# A minibinder against a DUF1971 domain

The target is a DUF1971 domain-containing protein from Endozoicomonas, possibly a single domain of it, and the binder is a helical protein of 89 residues.

Target sequence: MNSLPDHVMAYKKTPVFTQGSMPPGLLKTHKTKQGVWGVLSVLEGSVVFCPEQEDAKKIKLSAGDQWVIQPDQEHHLELDGLVSCYVEFYK

Starting design: MEKKIEEAKEKMKKMNEKEKLEFAKEFMKEMYKYYLKKAKLSKKARKKLLKAYIQFLIQAPFLLPFGVDAIANNILGFVELYKKIVKNQ

A model of the two together, with the target as the first chain:
């Protein structure tokens, strides 16, 4: 289930965030709006993706990794040192 | 302040994306002005607060796909930063 549907199109991309510029809003519980997918891409270092549904496991993402953020999926990020990353949104 | 942020979040839920962004920017502008006056800040502390405010303005449009929760959380992060700045100067 960790892939984009064939029918969604990219429409917005964040700037690159680092450990020093990471929006605090992403470090606490949030979710994308209905119908909006995200792809988190890690360029340098690492970050932890923390889904918040019952029994979900944290996922460490390192340079070169991507993770699909599903619509309406509550989550937050955890910093674990140096990172450069960005999110591209699809709908 | 947390009460005011919760009220702002509830108001933004009823707004479209353009309105949310303008409301959030105006809210942050007034909060930034308030905090500049609230305590005597060193030159270094004022620079840190300005940097955080500018970073919020740059980041806010890109948080819209994450909804009002992300915007409100970002505003709360600014409050927490202010508290640390005042404590450490």
């Amino acid at each position: 289930m960790n892939s984009l549907p064939d029918h969604v199109m990219a429409y917005k991309k964040t700037p690159v965030f680092t450990q020093g510029s990471m929006p605090p809003g992403l470090l606490k519980t949030h979710k994308t709006k209905q119908g909006v997918w995200g792809v988190l891409s890690v360029l340098e270092g690492s970050v932890v993706f923390c889904p918040e549904q019952e029994d979900a496991k944290k996922i460490k993402l390192s340079a070169g990794d991507q993770w699909v953020i599903q619509p309406d999926q509550e989550h937050h990020l955890e910093l674990d040192g140096l990172v450069s990353c960005y999110v591209e949104f699809y709908k | 302040m947390e009460k005011k942020i919760e009220e702002a979040k509830e108001k933004m839920k009823k707004m479209n994306e353009k309105e949310k962004l303008e409301f959030a920017k105006e809210f942050m502008k007034e909060m930034y002005k308030y905090y500049l006056k609230k305590a005597k800040l060193s030159k270094k502390a004022r620079k840190k607060l300005l940097k955080a405010y500018i970073q919020f303005l740059i980041q806010a449009p890109f948080l819209l796909p994450f909804g009002v929760d992300a915007i409100a959380n970002n505003i709360l992060g600014f409050v927490e930063l202010y508290k640390k700045i005042v404590k450490n100067q």

All structures and outcomes here are computed predictions, not measurements.

The binder sits mainly on its third and fourth helices. From helix 3, F62 lies along target K12 to P15, L63 meets target P23 and L26, and P65 and F66 rest against target F89. Backbone hydrogen bonds join binder P61 to target K12 and binder P65 to target K33. From helix 4, N73 and N74 bond to the target backbone at T29 and G25, while E17 of helix 2 forms a salt bridge with target K33.

Each step modifies the running best, initially this design. Substitutions always refer to the binder.

## Step 1: F66M and E80M

F66 nestles among target L26, H30, T32, V87 and F89, while E80 in helix 4 makes no lasting contact. The variant is predicted to associate about as readily as the running best, which stays. M66 keeps these neighbours except V87, suggesting that a long, flexible hydrophobic chain can stand in for the ring.

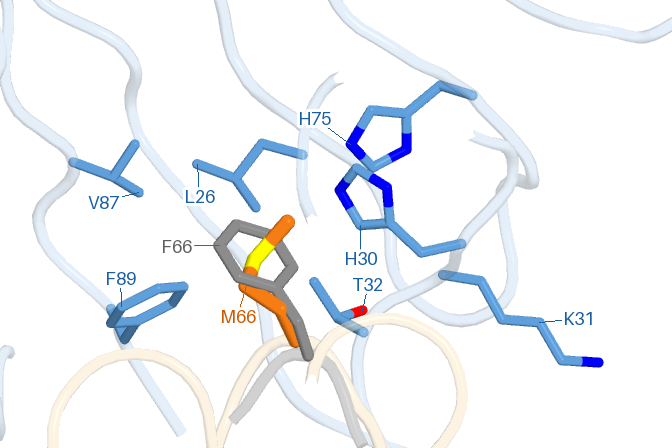
F66M beside target L26, H30, V87 and F89, with the old side chain gray, the new one orange and the target's residues blue. In every panel, a dashed line is a polar contact in that particular model; the text counts only contacts that most of the models share.

## Step 2: M28L and L76Q

M28 in helix 2 is off the interface, and L76 in helix 4 grazes target K28. With both substitutions applied, predicted binding is enhanced, and they are carried forward. Neither makes a new contact, but binder F56 now reaches target P24 and A70 meets target H30. The benefit may be indirect, through a shift in how the helices sit.

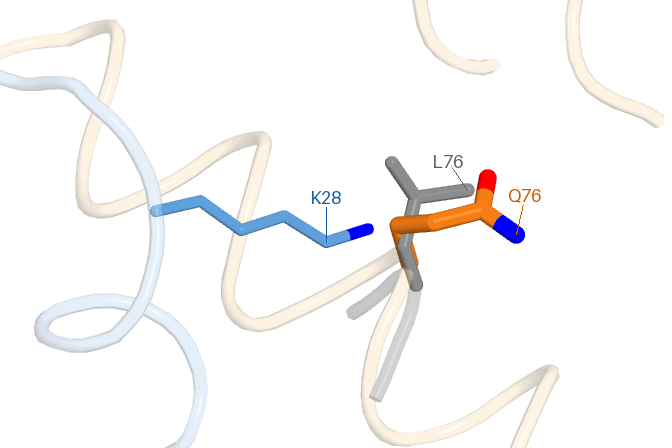
L76Q near target K28.

## Step 3: E17M, F56M, P65E and F66Y

E17 pairs with target K33, F56 covers target P24, P65 touches target K12 and F89, and F66 fills its hydrophobic site. The computed consequence for complex formation is a large loss. E65 bridges to target K12 and K33, but M17 cannot, M56 leaves P24, and Y66 loses target V87. New charge pairs seem not to compensate, though no substitution can be singled out.

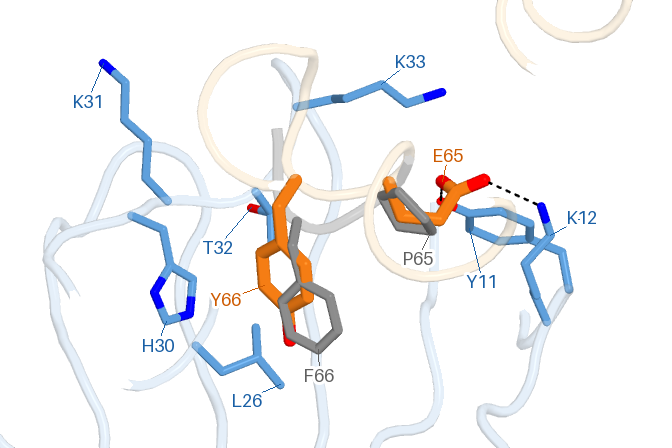
F66Y and P65E among target Y11, K12, L26, H30 and K33.

## Step 4: F62Y and A70K

F62 lies against target T14 and P15, and A70 in helix 4 against target H30. This variant is predicted to associate far less readily than the running best. No reliable placement emerges, so contacts cannot explain the result. A lysine might crowd the space that suits alanine, but the added hydroxyl could also be responsible.

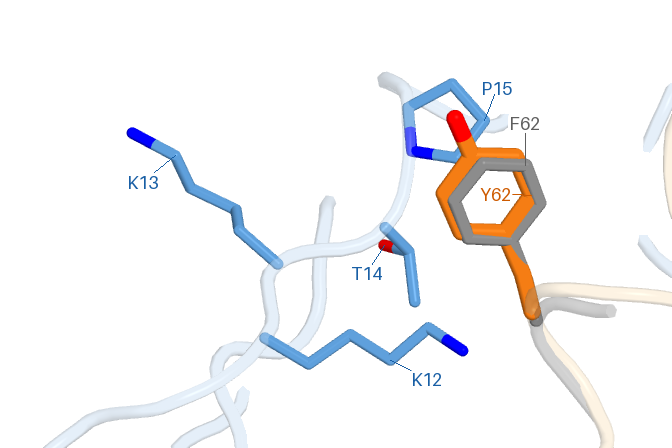
F62Y beside target K12, K13, T14 and P15.

## Step 5: E17L, F62L, L63D and L64I

E17 pairs with target K33, F62 covers target T14 and P15, L63 contacts target P23 and L26, and L64 brushes target K12 and K33. With these changes, modelled binding is sharply reduced. The salt bridge disappears, L62 leaves T14, and D63 loses both partners. A carboxylate facing a nonpolar patch is a plausible cause, since it is costly to strip of water.

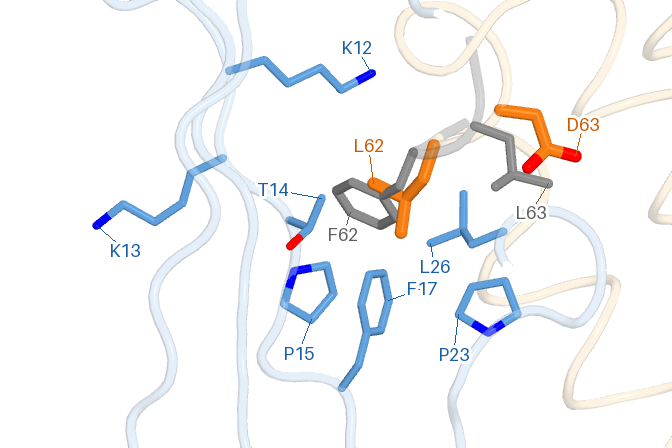
F62L and L63D near target T14, P15, F17, P23 and L26.

## Step 6: K20Q

K20 in helix 2 has no consistent target partner. The predicted effect on complex formation is a gain, and K20Q joins the running best. Q20 hydrogen-bonds to target K33. The neutral amide probably helps both by accepting that bond and by removing a positive charge near the lysine.

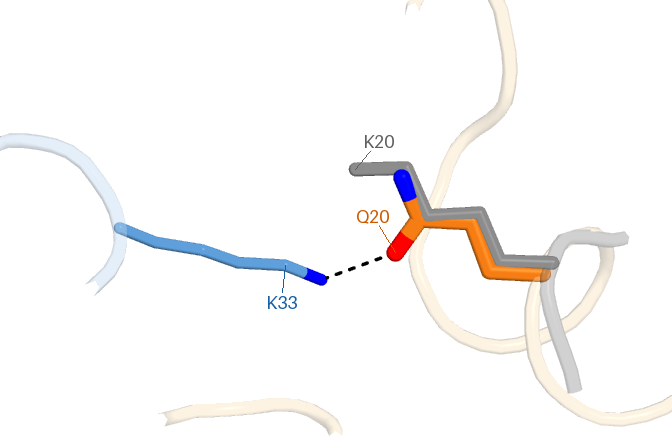
K20Q near target K33.

## Step 7: F62W and L64I

F62 lines target K13 to P15, and L64 only skims target K12 and K33. The variant is expected to associate about as readily as the running best and is not adopted. W62 keeps the old contacts and adds K12, while I64 remains peripheral and binder E17 loses its salt bridge. This stretch apparently accommodates a larger ring.

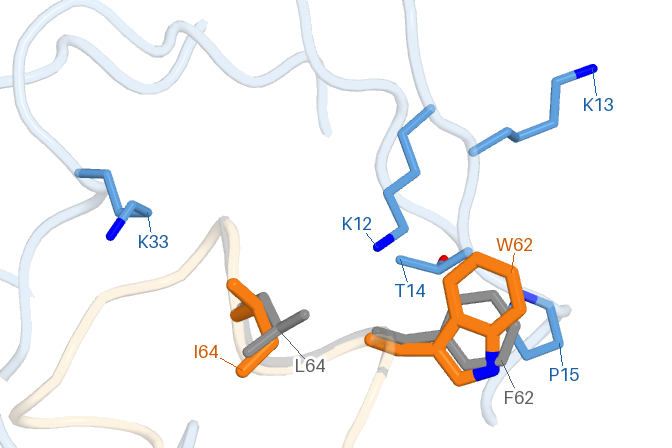
F62W and L64I near target K12 to P15 and K33.

## Step 8: D69Y, N74F, Q76K and G77D

In helix 4, D69 touches target H30, N74 bonds to the backbone of target G25, and Q76 and G77 graze target K28 and P24, respectively. With all four substitutions applied, predicted binding is reduced. Y69 adds target K31, F74 and D77 meet P24, and K76 loses contact. Phenylalanine cannot supply the bond to G25, which may contribute, as may the loss of binder Q20's bond.

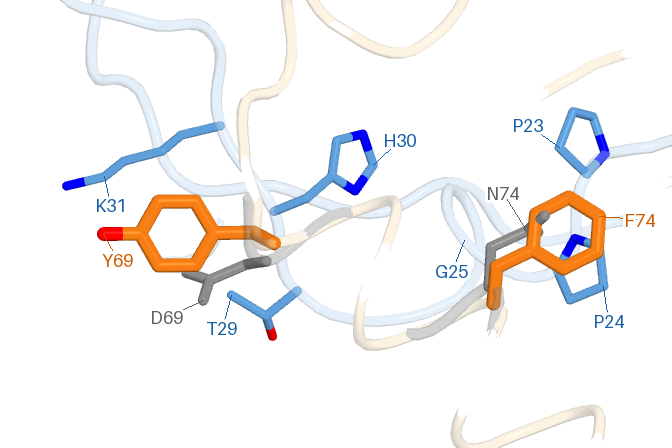
N74F and D69Y near target P23, P24, G25, H30 and K31.

## Step 9: P65M and F66A

P65 rests against target K12 and F89, and F66 against target L26, H30, V87 and F89. The computed result for complex formation is a large loss. M65 retains its neighbours and adds target Y11, but A66 scarcely reaches anything, and binder P61 loses its backbone bond. Both an emptied hydrophobic site and a less constrained backbone could contribute.

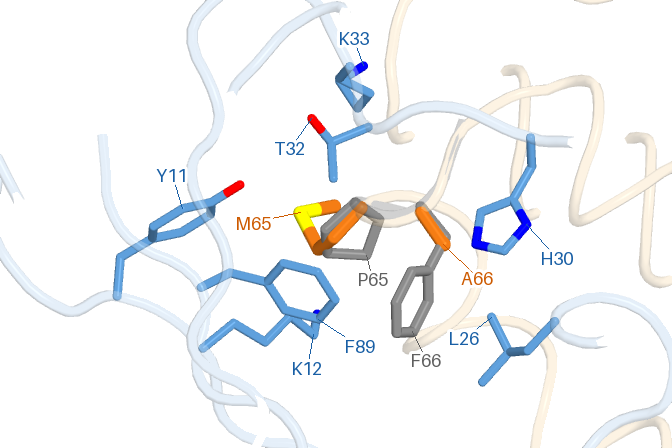
P65M and F66A among target Y11, K12, L26, H30 and F89.

## Step 10: Q59V

Q59 in helix 3 touches target P23 and hydrogen-bonds to the backbone of target S21. The variant is predicted to associate less readily than the running best. V59 keeps P23 but has no polar group to offer S21. The missing bond may matter, as may valine's weaker preference for a helix.

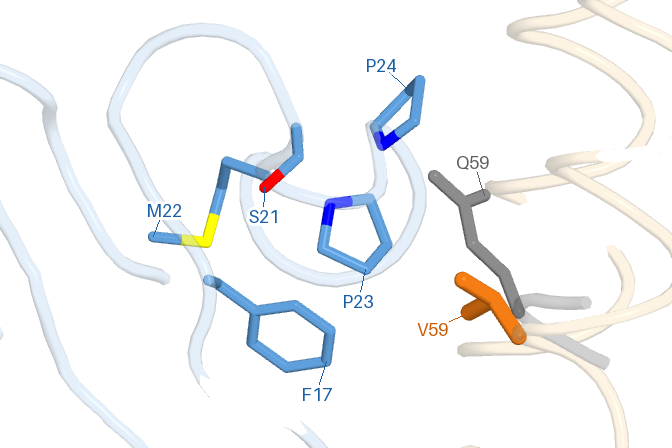
Q59V near target F17, S21 and P23.

## Step 11: Q20D and F66I

Q20 bonds to target K33, and F66 spans target L26, H30, V87 and F89. With this pair applied, modelled binding is greatly reduced. D20 forms a salt bridge with K33 while binder E17 loses its own, and I66 no longer touches L26 or V87. Isoleucine may lack the reach of phenylalanine or methionine, although its effect is not isolated.

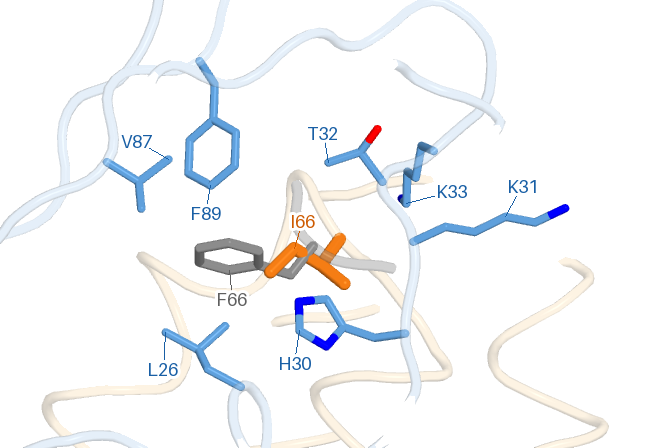
F66I among target L26, H30, V87 and F89.

## Step 12: P65T

P65 contacts target K12 and F89 and makes a backbone bond with target K33. The predicted consequence for complex formation is a large loss. T65 gains a hydrogen bond to K12, but the backbone bonds from binder positions 61 and 65 both vanish. Proline likely contributes a snug nonpolar ring and a local shape that presents this backbone to the target.

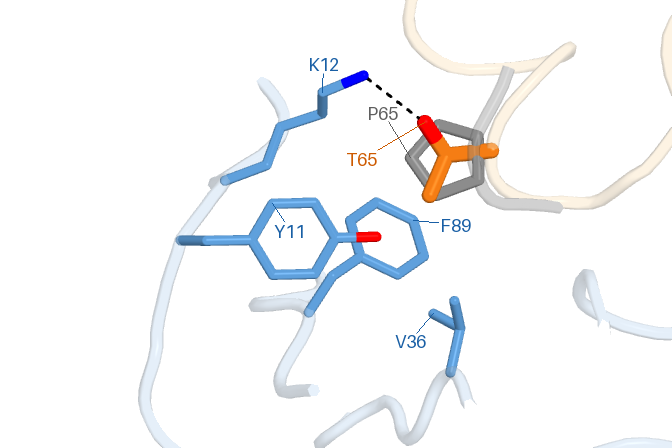
P65T near target Y11, K12, V36 and F89.

## Step 13: Q20F, Q59D, N74D and G77A

Q20, Q59 and N74 hydrogen-bond to target K33, S21 and G25, respectively, while G77 skirts target P24. The variant is expected to associate less readily than the running best. F20 loses contact and D59 loses its bond. D74 keeps the G25 bond but leaves P24, which A77 now touches. The forfeited hydrogen bonds offer one possible explanation.

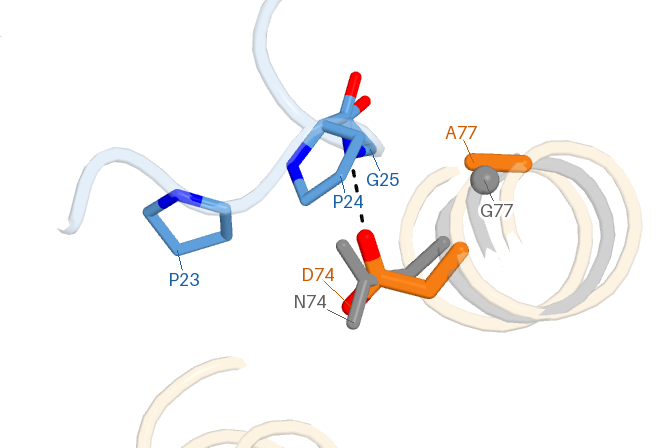
N74D and G77A beside target P23, P24 and G25.

## Step 14: K9R, A39S, K47R and A60V

K9 in helix 1, A39 in a loop, and K47 and A60 in helix 3 all lack persistent target contacts. With these substitutions applied, predicted binding is enhanced, and all four are carried forward. The new side chains do not engage the target either, so contacts leave the gain unexplained. An effect on the binder's own fold is possible.

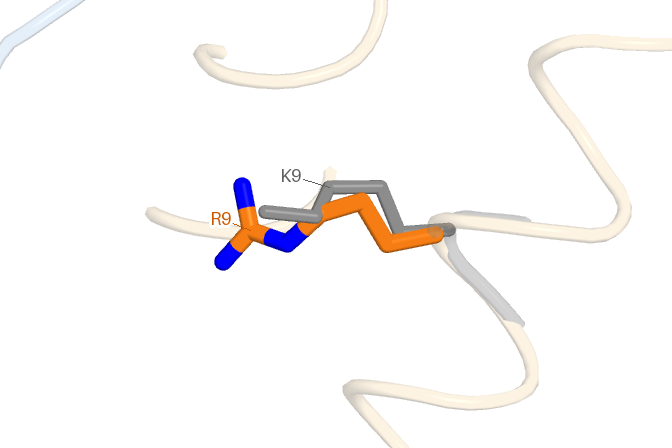
K9R, with no target residue close enough to be drawn.

## Step 15: E17I and P65E

E17 forms its salt bridge with target K33, and P65 adjoins target K12 and F89. The modelled effect on complex formation is a loss. I17 merely rests against K33, whereas E65 keeps the backbone bond, pairs with K12 and hydrogen-bonds to target Y11. These additions apparently fail to repay the removal of the proline and the original salt bridge.

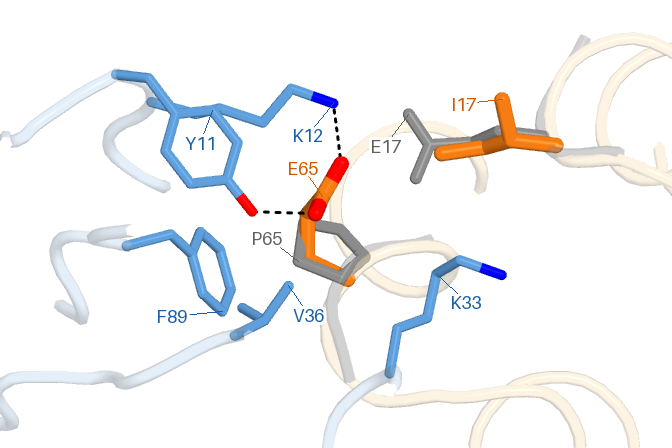
P65E and E17I near target Y11, K12, K33 and F89.

## Step 16: F62K

F62 covers target T14 and P15. The variant is predicted to associate less readily than the running best. K62 retains only P15 and brings a positive charge near target K12 and K13. Given the tolerance for tryptophan, this surface seems to prefer a broad, nonpolar ring.

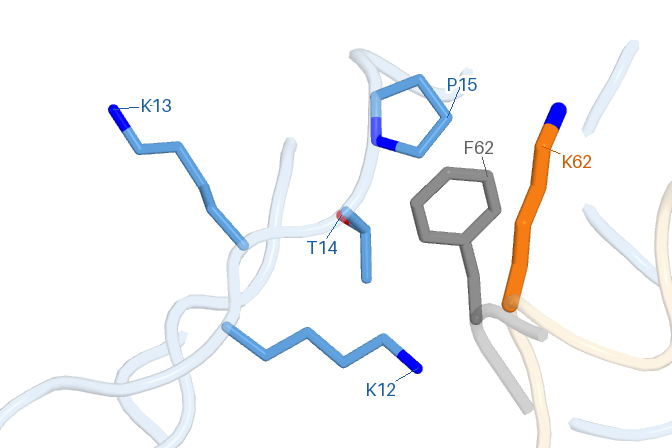
F62K beside target K12, K13, T14 and P15.

## Step 17: Q20D, Q59Y, P65V and Q76I

Q20 bonds to target K33, Q59 now touches only target P23, P65 meets target K12 and F89, and Q76 brushes target K28. With these changes, computed binding is reduced. Y59 adds target P15, F17 and S21, V65 keeps proline's contacts, and I76 stays marginal. D20 again takes over binder E17's salt bridge, and binder P61 loses its backbone bond, which may offset the tyrosine's wider reach.

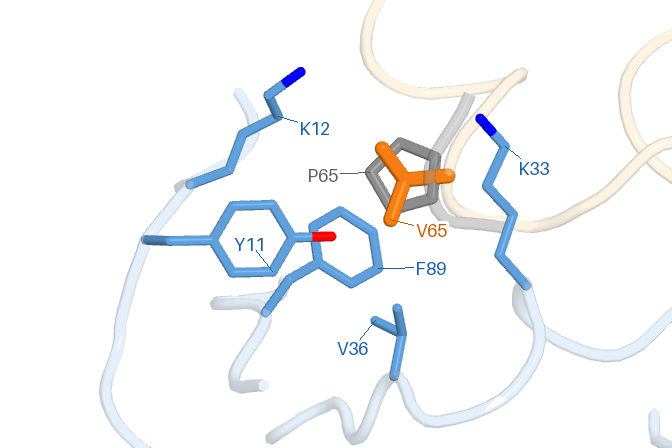
P65V near target Y11, K12, K33 and F89.

## Step 18: Q20A, F56V, L63F and F66Q

Q20 bonds to target K33, while F56, L63 and F66 cover a largely nonpolar surface including target P23, P24, L26 and F89. The predicted consequence for complex formation is a large loss. No dependable arrangement is found, so there are no contacts to compare. A polar amide at position 66 is one suspect among several.

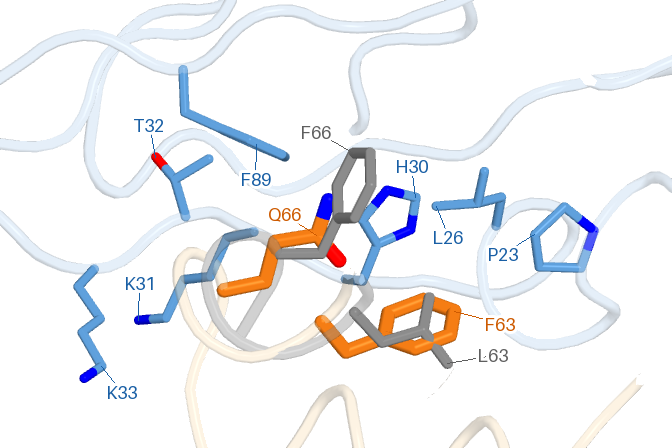
F66Q and L63F near target P23, L26, H30 and F89.

## Step 19: Q20R

Q20 accepts a hydrogen bond from target K33. The variant is expected to associate less readily than the running best. R20, like the original lysine, finds no stable partner. This supports the inference that a positive side chain is poorly suited to facing K33.

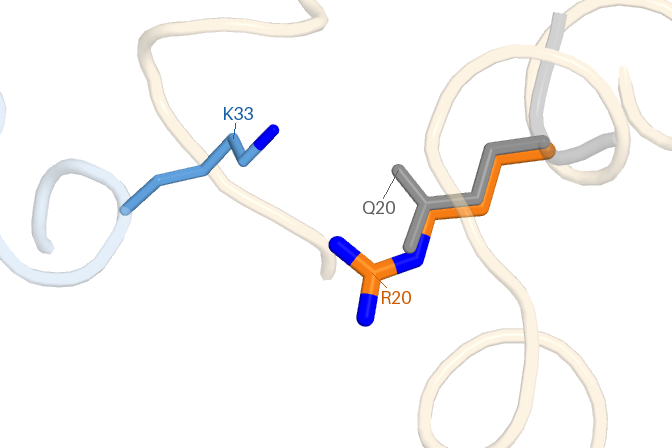
Q20R near target K33.

## The final design and the target's preferences

The best design overall comes from step 14 and carries K9R, K20Q, M28L, A39S, K47R, A60V and L76Q. Its predicted binding is far better than the start's, and its interface is modelled with confidence.

Final design: MEKKIEEAREKMKKMNEKEQLEFAKEFLKEMYKYYLKKSKLSKKARRKLLKAYIQFLIQVPFLLPFGVDAIANNIQGFVELYKKIVKNQ

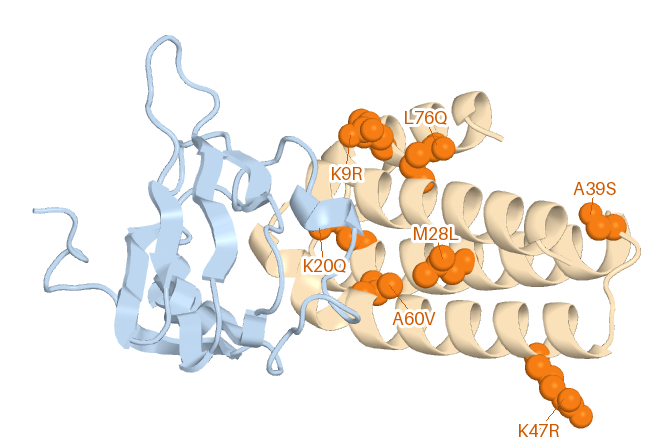
The whole final complex, with the target pale blue, the binder pale orange and side chains that differ from the start as orange spheres.

The predictions favor a nonpolar centre on binder helix 3. Position 66 suits phenylalanine, or apparently methionine, reaching target L26, H30 and F89. Position 65 favors proline, with backbone bonds from positions 61 and 65 intact. Position 62 suits phenylalanine or tryptophan over target T14 and P15. F56 and L63 cover target P24, P23 and L26, though they were changed only in combinations.

Around this centre, the predictions favor glutamine at binder positions 20 and 59. More tentatively, they favor E17 beside target K33, a small residue at 70, and N74 bonding to target G25, with the untested N73 alongside. They disfavor positive charge at 20 or 62 and replacement of P65. Shorter or more polar residues at 63 and 66 appear only in variants with much weaker predicted binding, and no new salt bridge rescues a variant that disturbs the centre.